# Designing a minibinder against a bacterial glutathione S-transferase

This site on a Pseudomonadota glutathione S-transferase posed a problem of mixed chemistry. Its helices presented methionines, aliphatic side chains and aromatic rings alongside several arginines, so a binder had to cover greasy surface while leaving charges either paired or in water.

Target sequence: MPQDAAGRYETIQWVMFQMGGVGPMFGQLGFFNKFAGKDYEDKRPRDRYVADSKRLLDVLNQRLAGRTWIMGEAYTIADMAIFPWVRNLIGFYEAGDLVGIAGFPHVTRALQTFLGRPAVVRAVHIPRRDKVA

Starting binder, 67 residues: MNDRLDYMYLILHKFKQEAEDNDSKSREQKREELEILIKALYIQALMVSPEMGKQLMKIAKEIFGLQ

Structure prediction before any mutation:
């Protein structure tokens, strides 16, 4: 992360954005779209988390307009925290159409750059805990 | 299926791979970044359950050889 005080604090703010928003809200949408909540006849809880997730994606899309990464040119722990959850949302949770991911082109561009990183490509092949047990 | 814990596990492994590839950051910088990331994931795990918080810390210790 940037070593100057302003850059360091701003990077931590985006880690907080992931911690307090992205992870919890995308996780809840996953429950209602992929797991036990998918069979509920009442879709209002799912639709609330769709709305929350779209709001977070809009914040990210605006931040990434004109930036390679969350902090600009530098790849940071903010990107490492955020992009796995974006990938999970549109992949395993199958929520890409629900959130209208096509309306967030800066997010999808940055996600593709993230997924192409050698360290990220290598990590995909590490055995998952549920497959070992 | 603990999907959230699985993604936290993958985040930590991705961090480990990125840290191994990075020659420009000091060991102290990498340790600070890891600590921030683990703390953020720990709080997220606790928001799900105390047990998930314990499992995350166990995973972090296993991946990074922490005490």
């Amino acid at each position: 992360m940037p070593q100057d005080a302003a850059g360091r604090y701003e990077t931590i703010q985006w880690v907080m954005f992931q911690m307090g928003g992205v992870g919890p809200m995308f996780g809840q949408l996953g429950f209602f779209n992929k797991f036990a909540g998918k069979d509920y006849e009442d879709k209002r809880p799912r639709d609330r988390y769709v709305a929350d997730s779209k709001r977070l994606l809009d914040v990210l899309n605006q931040r990434l307009a004109g930036r390679t990464w969350i902090m600009g040119e530098a790849y940071t722990i903010a990107d490492m925290a955020i992009f796995p959850w974006v990938r999970n949302l549109i992949g395993f949770y199958e929520a890409g159409d629900l959130v209208g991911i096509a309306g967030f082109p800066h997010v999808t561009r940055a996600l593709q750059t993230f997924l192409g990183r050698p360290a990220v490509v290598r990590a995909v092949h590490i055995p998952r805990r549920d497959k070992v047990a | 299926m603990n999907d959230r814990l699985d993604y936290m596990y993958l985040i930590l492994h991705k961090f480990k791979q990125e840290a191994e590839d990075n020659d420009s950051k000091s060991r102290e910088q990498k340790r600070e970044e890891l600590e921030i990331l683990i703390k953020a994931l720990y709080i997220q795990a606790l928001m799900v359950s105390p047990e998930m918080g314990k499992q995350l810390m166990k995973i972090a210790k296993e991946i990074f050889g922490l005490q």

All structures were computed, and every effect reflects a model's assessment of the interface rather than a measurement. Each design was made from the best one so far, called the template.

## 1. D6H

D6H was flagged for a large possible loss of affinity. In the binder's first helix, D6 had formed a salt bridge with target R128 while lying near the like-charged target D130. The variant could not be placed reliably, leaving it unclear whether losing the acid or adding histidine was responsible.

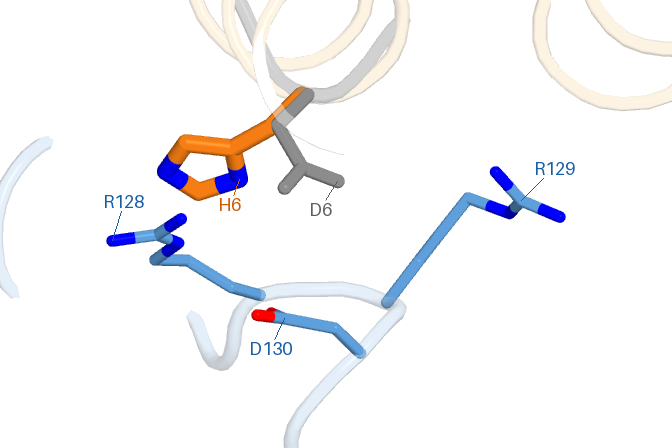
D6H laid onto the template's pose, with the old side chain gray, the new one orange and target R128, R129 and D130 blue. Dashes in these pictures mark polar contacts in a single prediction; a bond that most other predictions lack is treated as absent in the text.

## 2. H13L

The H13L variant's affinity was estimated to be lower than the template's. H13, also in helix 1, had rested against target I126. Leucine would ordinarily suit such a neighbor, but no dependable binding geometry emerged to explain the loss.

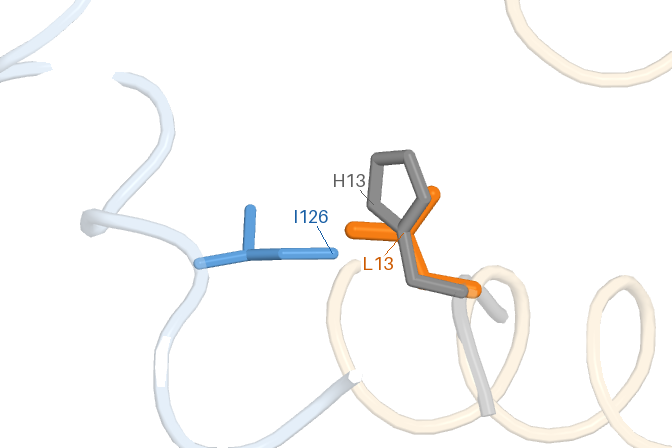
H13L beside target I126.

## 3. E18W

Given E18W, the variant was expected to bind better, and it became the template. In helix 1, E18 had hydrogen-bonded to target Y75 and paired with target R117, while also touching target M80 and A119. Tryptophan gave up those polar bonds and lay against target I77 and M80. Covering this greasy patch probably outweighed the lost pairing, though contacts also shifted elsewhere along the helix.

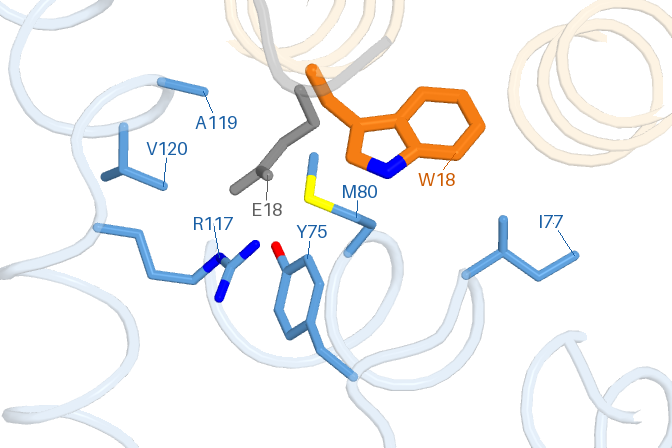
E18W among target Y75, I77, M80 and R117.

## 4. Q55Y

Under Q55Y, the interface was predicted to become much weaker. Q55, in helix 3, had made no consistent contact with the target, and the variant's placement was uncertain. The contacts did not explain this result.

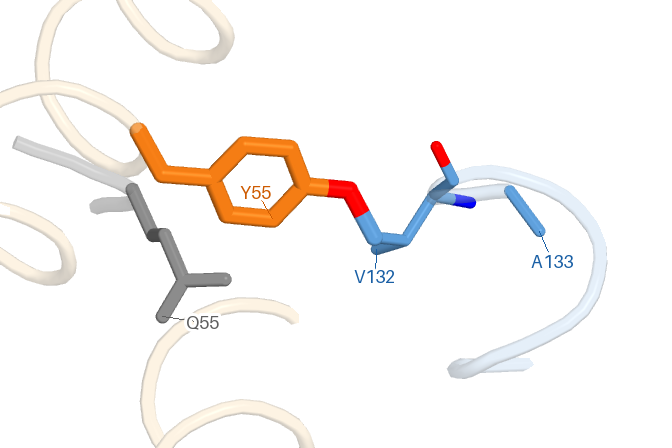
Q55Y with target V132 and A133.

## 5. I59Y

The I59Y variant roughly kept its predicted affinity. Tyrosine preserved this helix 3 position's packing against target R129 and added a hydrogen bond to it, while binder Q17 lost a backbone hydrogen bond to target R122. With no net benefit, isoleucine stayed.

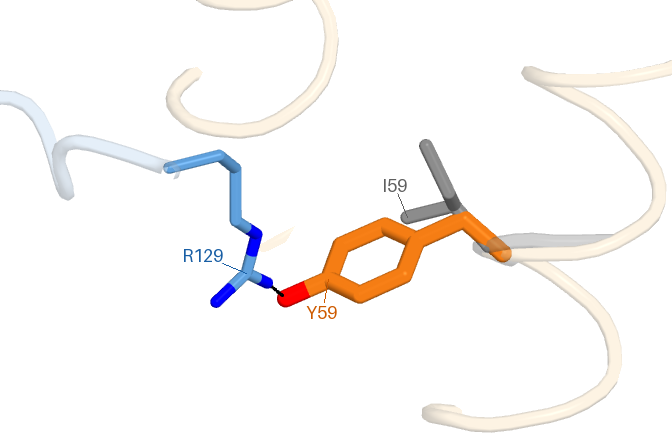
I59Y next to target R129.

## 6. E32M and M47Y

Together, E32M and M47Y drew a flag for a large predicted affinity loss. In helix 2, E32 had formed a salt bridge with target R8, and M47 had touched target P24. Removing the charge or crowding the proline could each have hurt, but the changes were not separated and the complex was too uncertain to inspect.

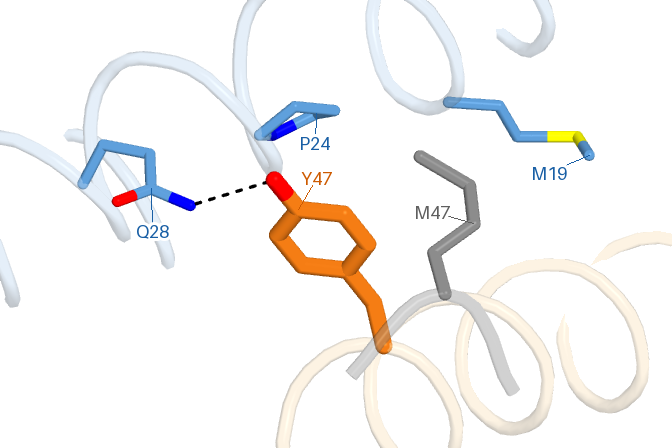
M47Y near target M19, P24 and Q28.

## 7. L10E and M47L

With L10E and M47L, estimated affinity fell below the template's. L10 in helix 1 had only grazed target I126 and R128, while M47 had met target P24. No reliable arrangement was found. Partly burying a new charge may have been costly, although both designs that replaced M47 did poorly, so that change was also suspect.

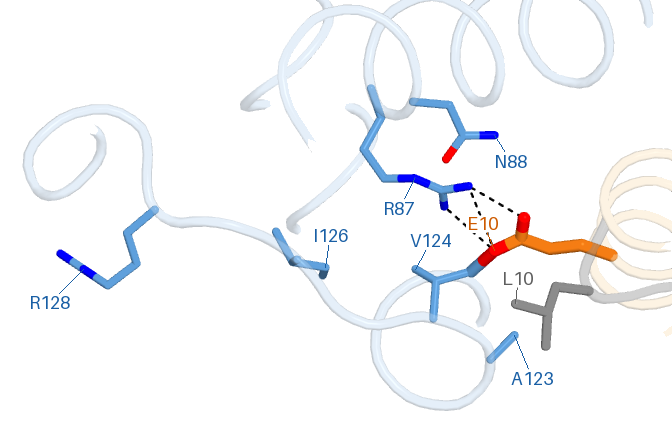
L10E with target A123, V124, I126 and R128.

## 8. Q17E

Given Q17E, the variant was expected to bind about as well as the template. This helix 1 residue still lay against target A119, R122 and A123, but exchanged hydrogen bonding to the arginine for a salt bridge. Either polar pairing apparently served, and glutamine was retained.

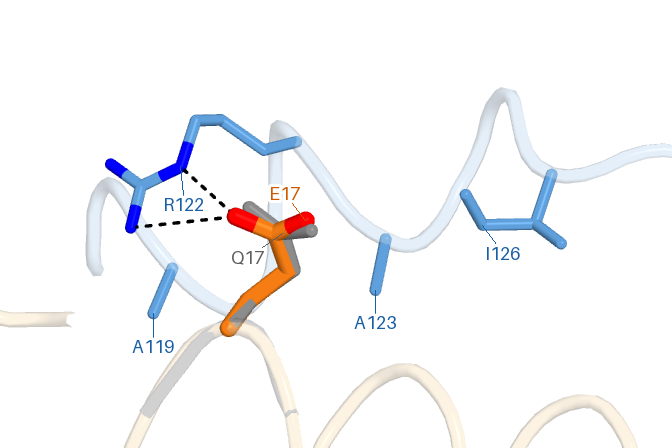
Q17E beside target A119, R122 and A123.

## 9. W18I

Under W18I, the modelled interface became far weaker. Tryptophan had covered target I77 and M80, whereas the isoleucine variant had no trustworthy placement. Hydrophobicity alone seemed insufficient: a short, branched side chain may have lacked the reach of tryptophan or even the earlier glutamate.

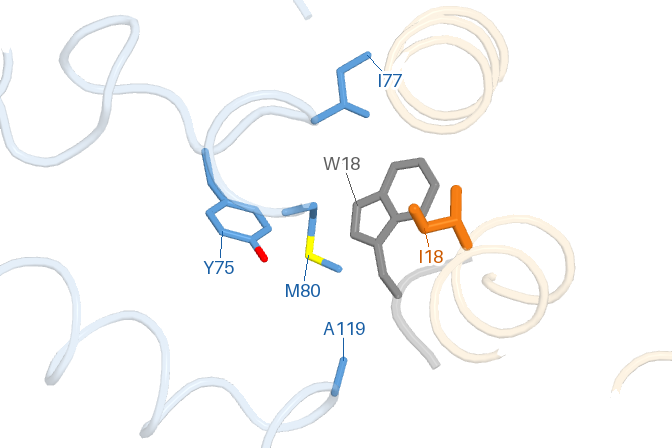
W18I laid onto the template's pose, with target Y75, I77, M80 and A119.

## 10. K14V

The K14V variant gained a great deal of predicted affinity and became the template. In helix 1, lysine had touched target P84 and A123 while holding its positive charge near target R87. Valine nestled among target M80, F114, V120 and A123. The likely benefit was twofold, removing repulsion and fitting a compact nonpolar group into nonpolar surroundings. Binder D3 and R4 also gained hydrogen bonds to target Y93 and Q28, respectively.

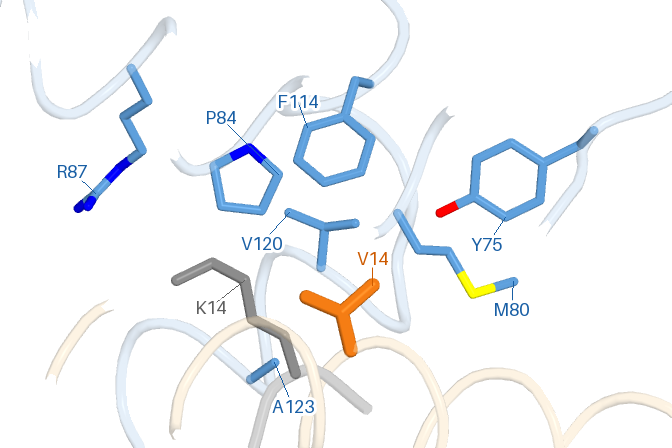
K14V among target M80, R87, F114, V120 and A123.

## 11. D6Y and Y7V

D6Y with Y7V was flagged for a possible affinity gain, and both helix 1 changes were carried forward. Position 6 traded salt bridges with target R128 and K131 for packing against that arginine. Position 7 lost its hydrogen bond to target N88 but now touched target P84 as well as W85 and N88. Packing seemed to compensate for the polar bonds, though neither change could be credited alone.

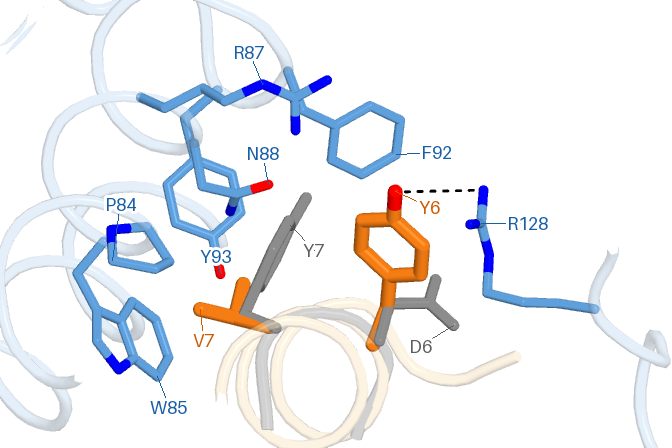
Y7V and D6Y with target P84, W85, N88 and R128.

## 12. I11N and F15M

Affinity with I11N and F15M was estimated to be lower than the template's. In helix 1, I11 had contacted target M80, A81 and P84, of which asparagine kept only the proline. F15 had covered target I77 and M80, whereas methionine merely brushed the latter. Thinner hydrophobic coverage from either or both changes probably explained the loss, despite new contacts from helix 2.

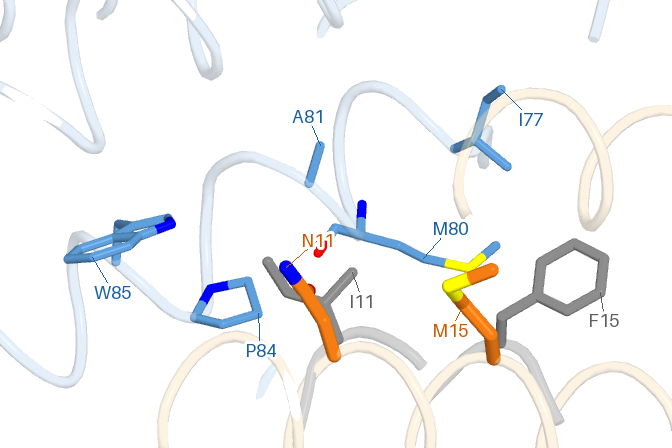
I11N and F15M facing target I77, M80, A81 and P84.

## 13. Y6Q and D21Q

Given Y6Q and D21Q, binding was expected to roughly equal the template's, so neither was kept. Glutamine at position 6 leaned on target R128 as tyrosine had, suggesting that a ring was not essential. Further along helix 1, position 21 swapped its salt bridge with target R122 for a hydrogen bond. A new salt bridge between binder E62 and target R129 may have masked a cost.

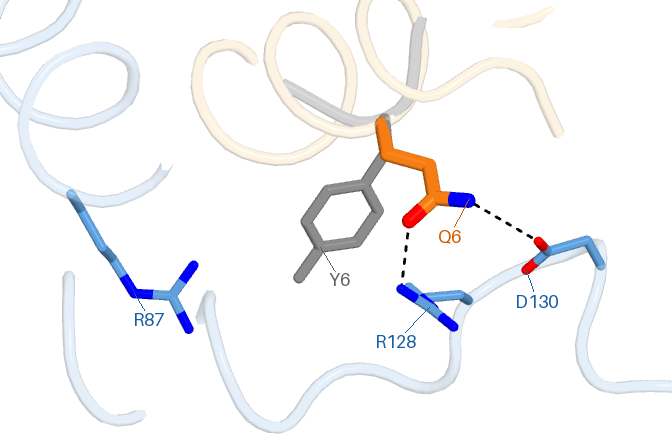
Y6Q near target R87, R128 and D130.

## 14. H13S and L41V

Under H13S and L41V, the computed interface became neither stronger nor weaker, and the template stood. Serine maintained the contact with target I126 and added target A123, while position 41 in helix 2 lost a glancing contact with target Q18. Set beside H13L, this hinted that shape or polarity mattered more at position 13 than greasiness.

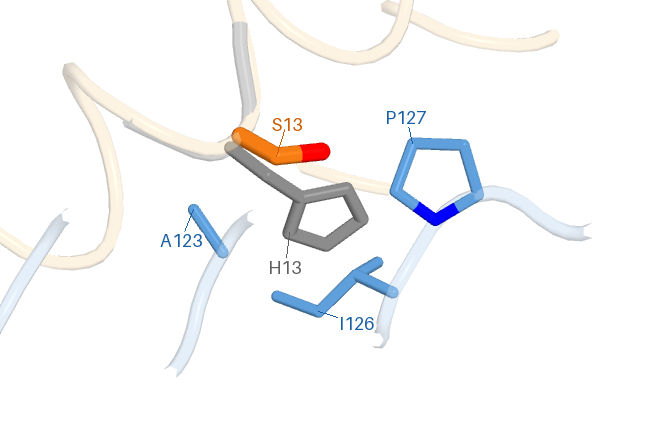
H13S beside target A123, I126 and P127.

## 15. M1Y and Y9E

The binder carrying M1Y and Y9E kept about the same predicted affinity and was not adopted. Its first residue lost a faint contact with target D130, while glutamate in helix 1 met target P127 more fully than tyrosine had. Both contacts appeared peripheral.

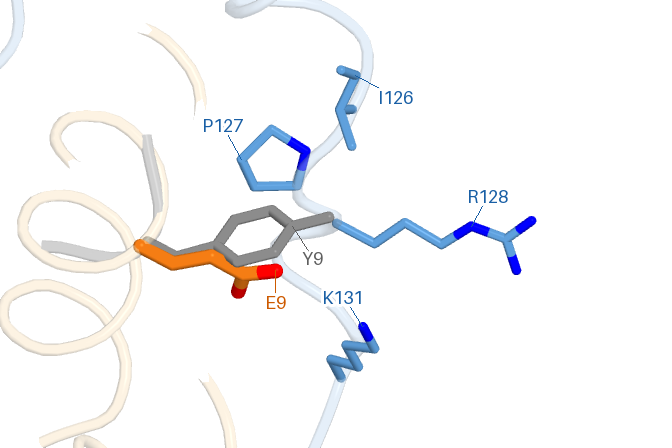
Y9E with target I126, P127, R128 and K131.

## 16. Y9D and E33W

Y9D with E33W was flagged as possibly neutral for affinity, leaving the template unchanged. Aspartate settled against target P127. In helix 2, tryptophan gave up a hydrogen bond to the backbone of target M1 and added packing against target R8 and T11. Binder Q29 and I36 lost contacts nearby, perhaps cancelling any benefit.

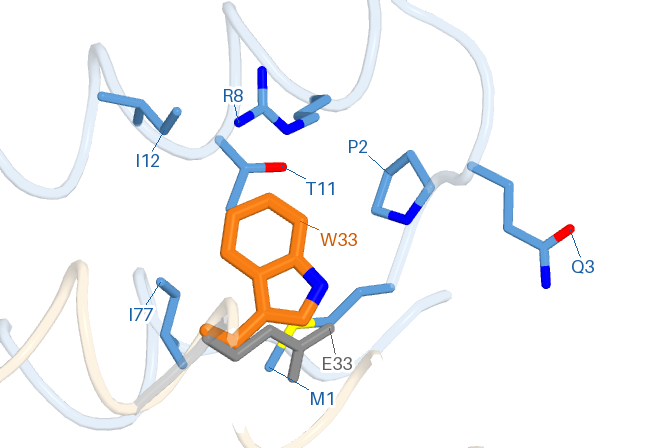
E33W among target M1, R8, T11 and I77.

## 17. K58I

The K58I variant's affinity was estimated to be close to the template's. Neither side chain at this helix 3 position engaged the target consistently, which probably explained the indifference. Lysine stayed.

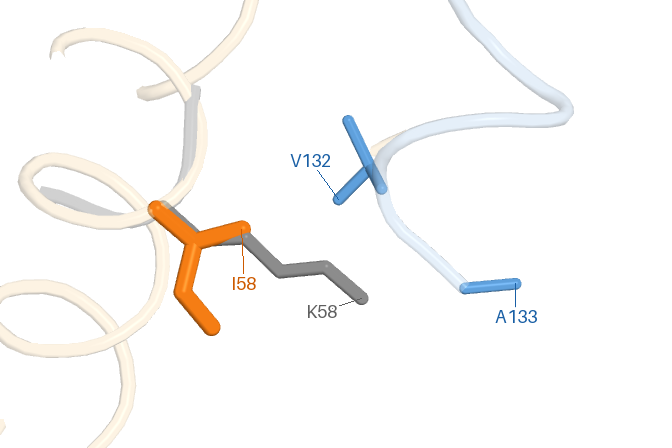
K58I with target V132 and A133.

## 18. Y9S and K58R

Given Y9S and K58R, the variant was expected to roughly match the template in binding, and did not replace it. Serine skimmed target P127 just as tyrosine had, and arginine, like lysine, found no lasting partner on the target.

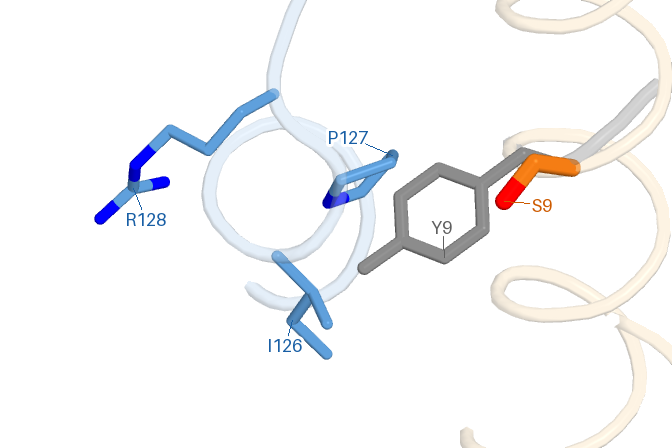
Y9S near target I126, P127 and R128.

## What this target wants from a binder

The best design overall was design 11, which carried D6Y, Y7V, K14V and E18W. Its interface was modelled with confidence, and it was predicted to bind far better than the start.

Final sequence: MNDRLYVMYLILHVFKQWAEDNDSKSREQKREELEILIKALYIQALMVSPEMGKQLMKIAKEIFGLQ

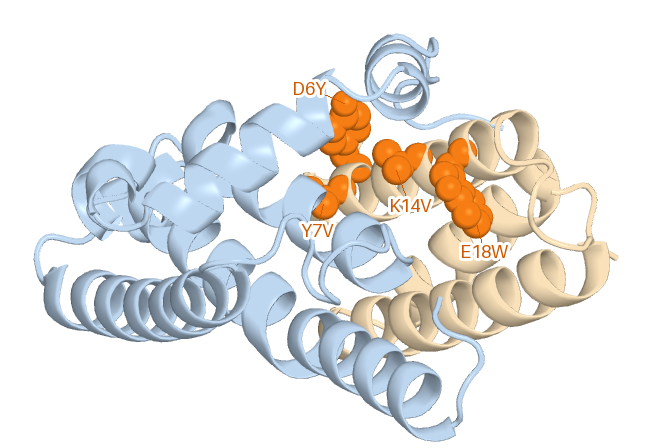
The whole final complex, with the target pale blue, the binder pale orange and side chains that differ from the start as orange spheres.

The predictions favored a nonpolar face on binder helix 1, laid across the patch around target M80. The clearest preferences were compact valine at position 14 and broad tryptophan at 18. Binder I11 and F15 were best left as a pair, and V7, introduced together with Y6, extended the face over target P84 and W85. Helix 2 added packing from I36 and A40 against target I12 and M19, respectively.

Around that core, the favored design kept polar links from binder D3, R4, Q17, D21 and E32, though charged and neutral partners for target R122 fared alike. Binder positions 9 and 58 tolerated every replacement tried.

The predictions argued against a positive charge at binder position 14, a short branched residue at 18, histidine at 6, leucine at 13 and tyrosine at 55. On the less direct evidence of paired changes, they also favored leaving binder L10, E32 and M47 alone.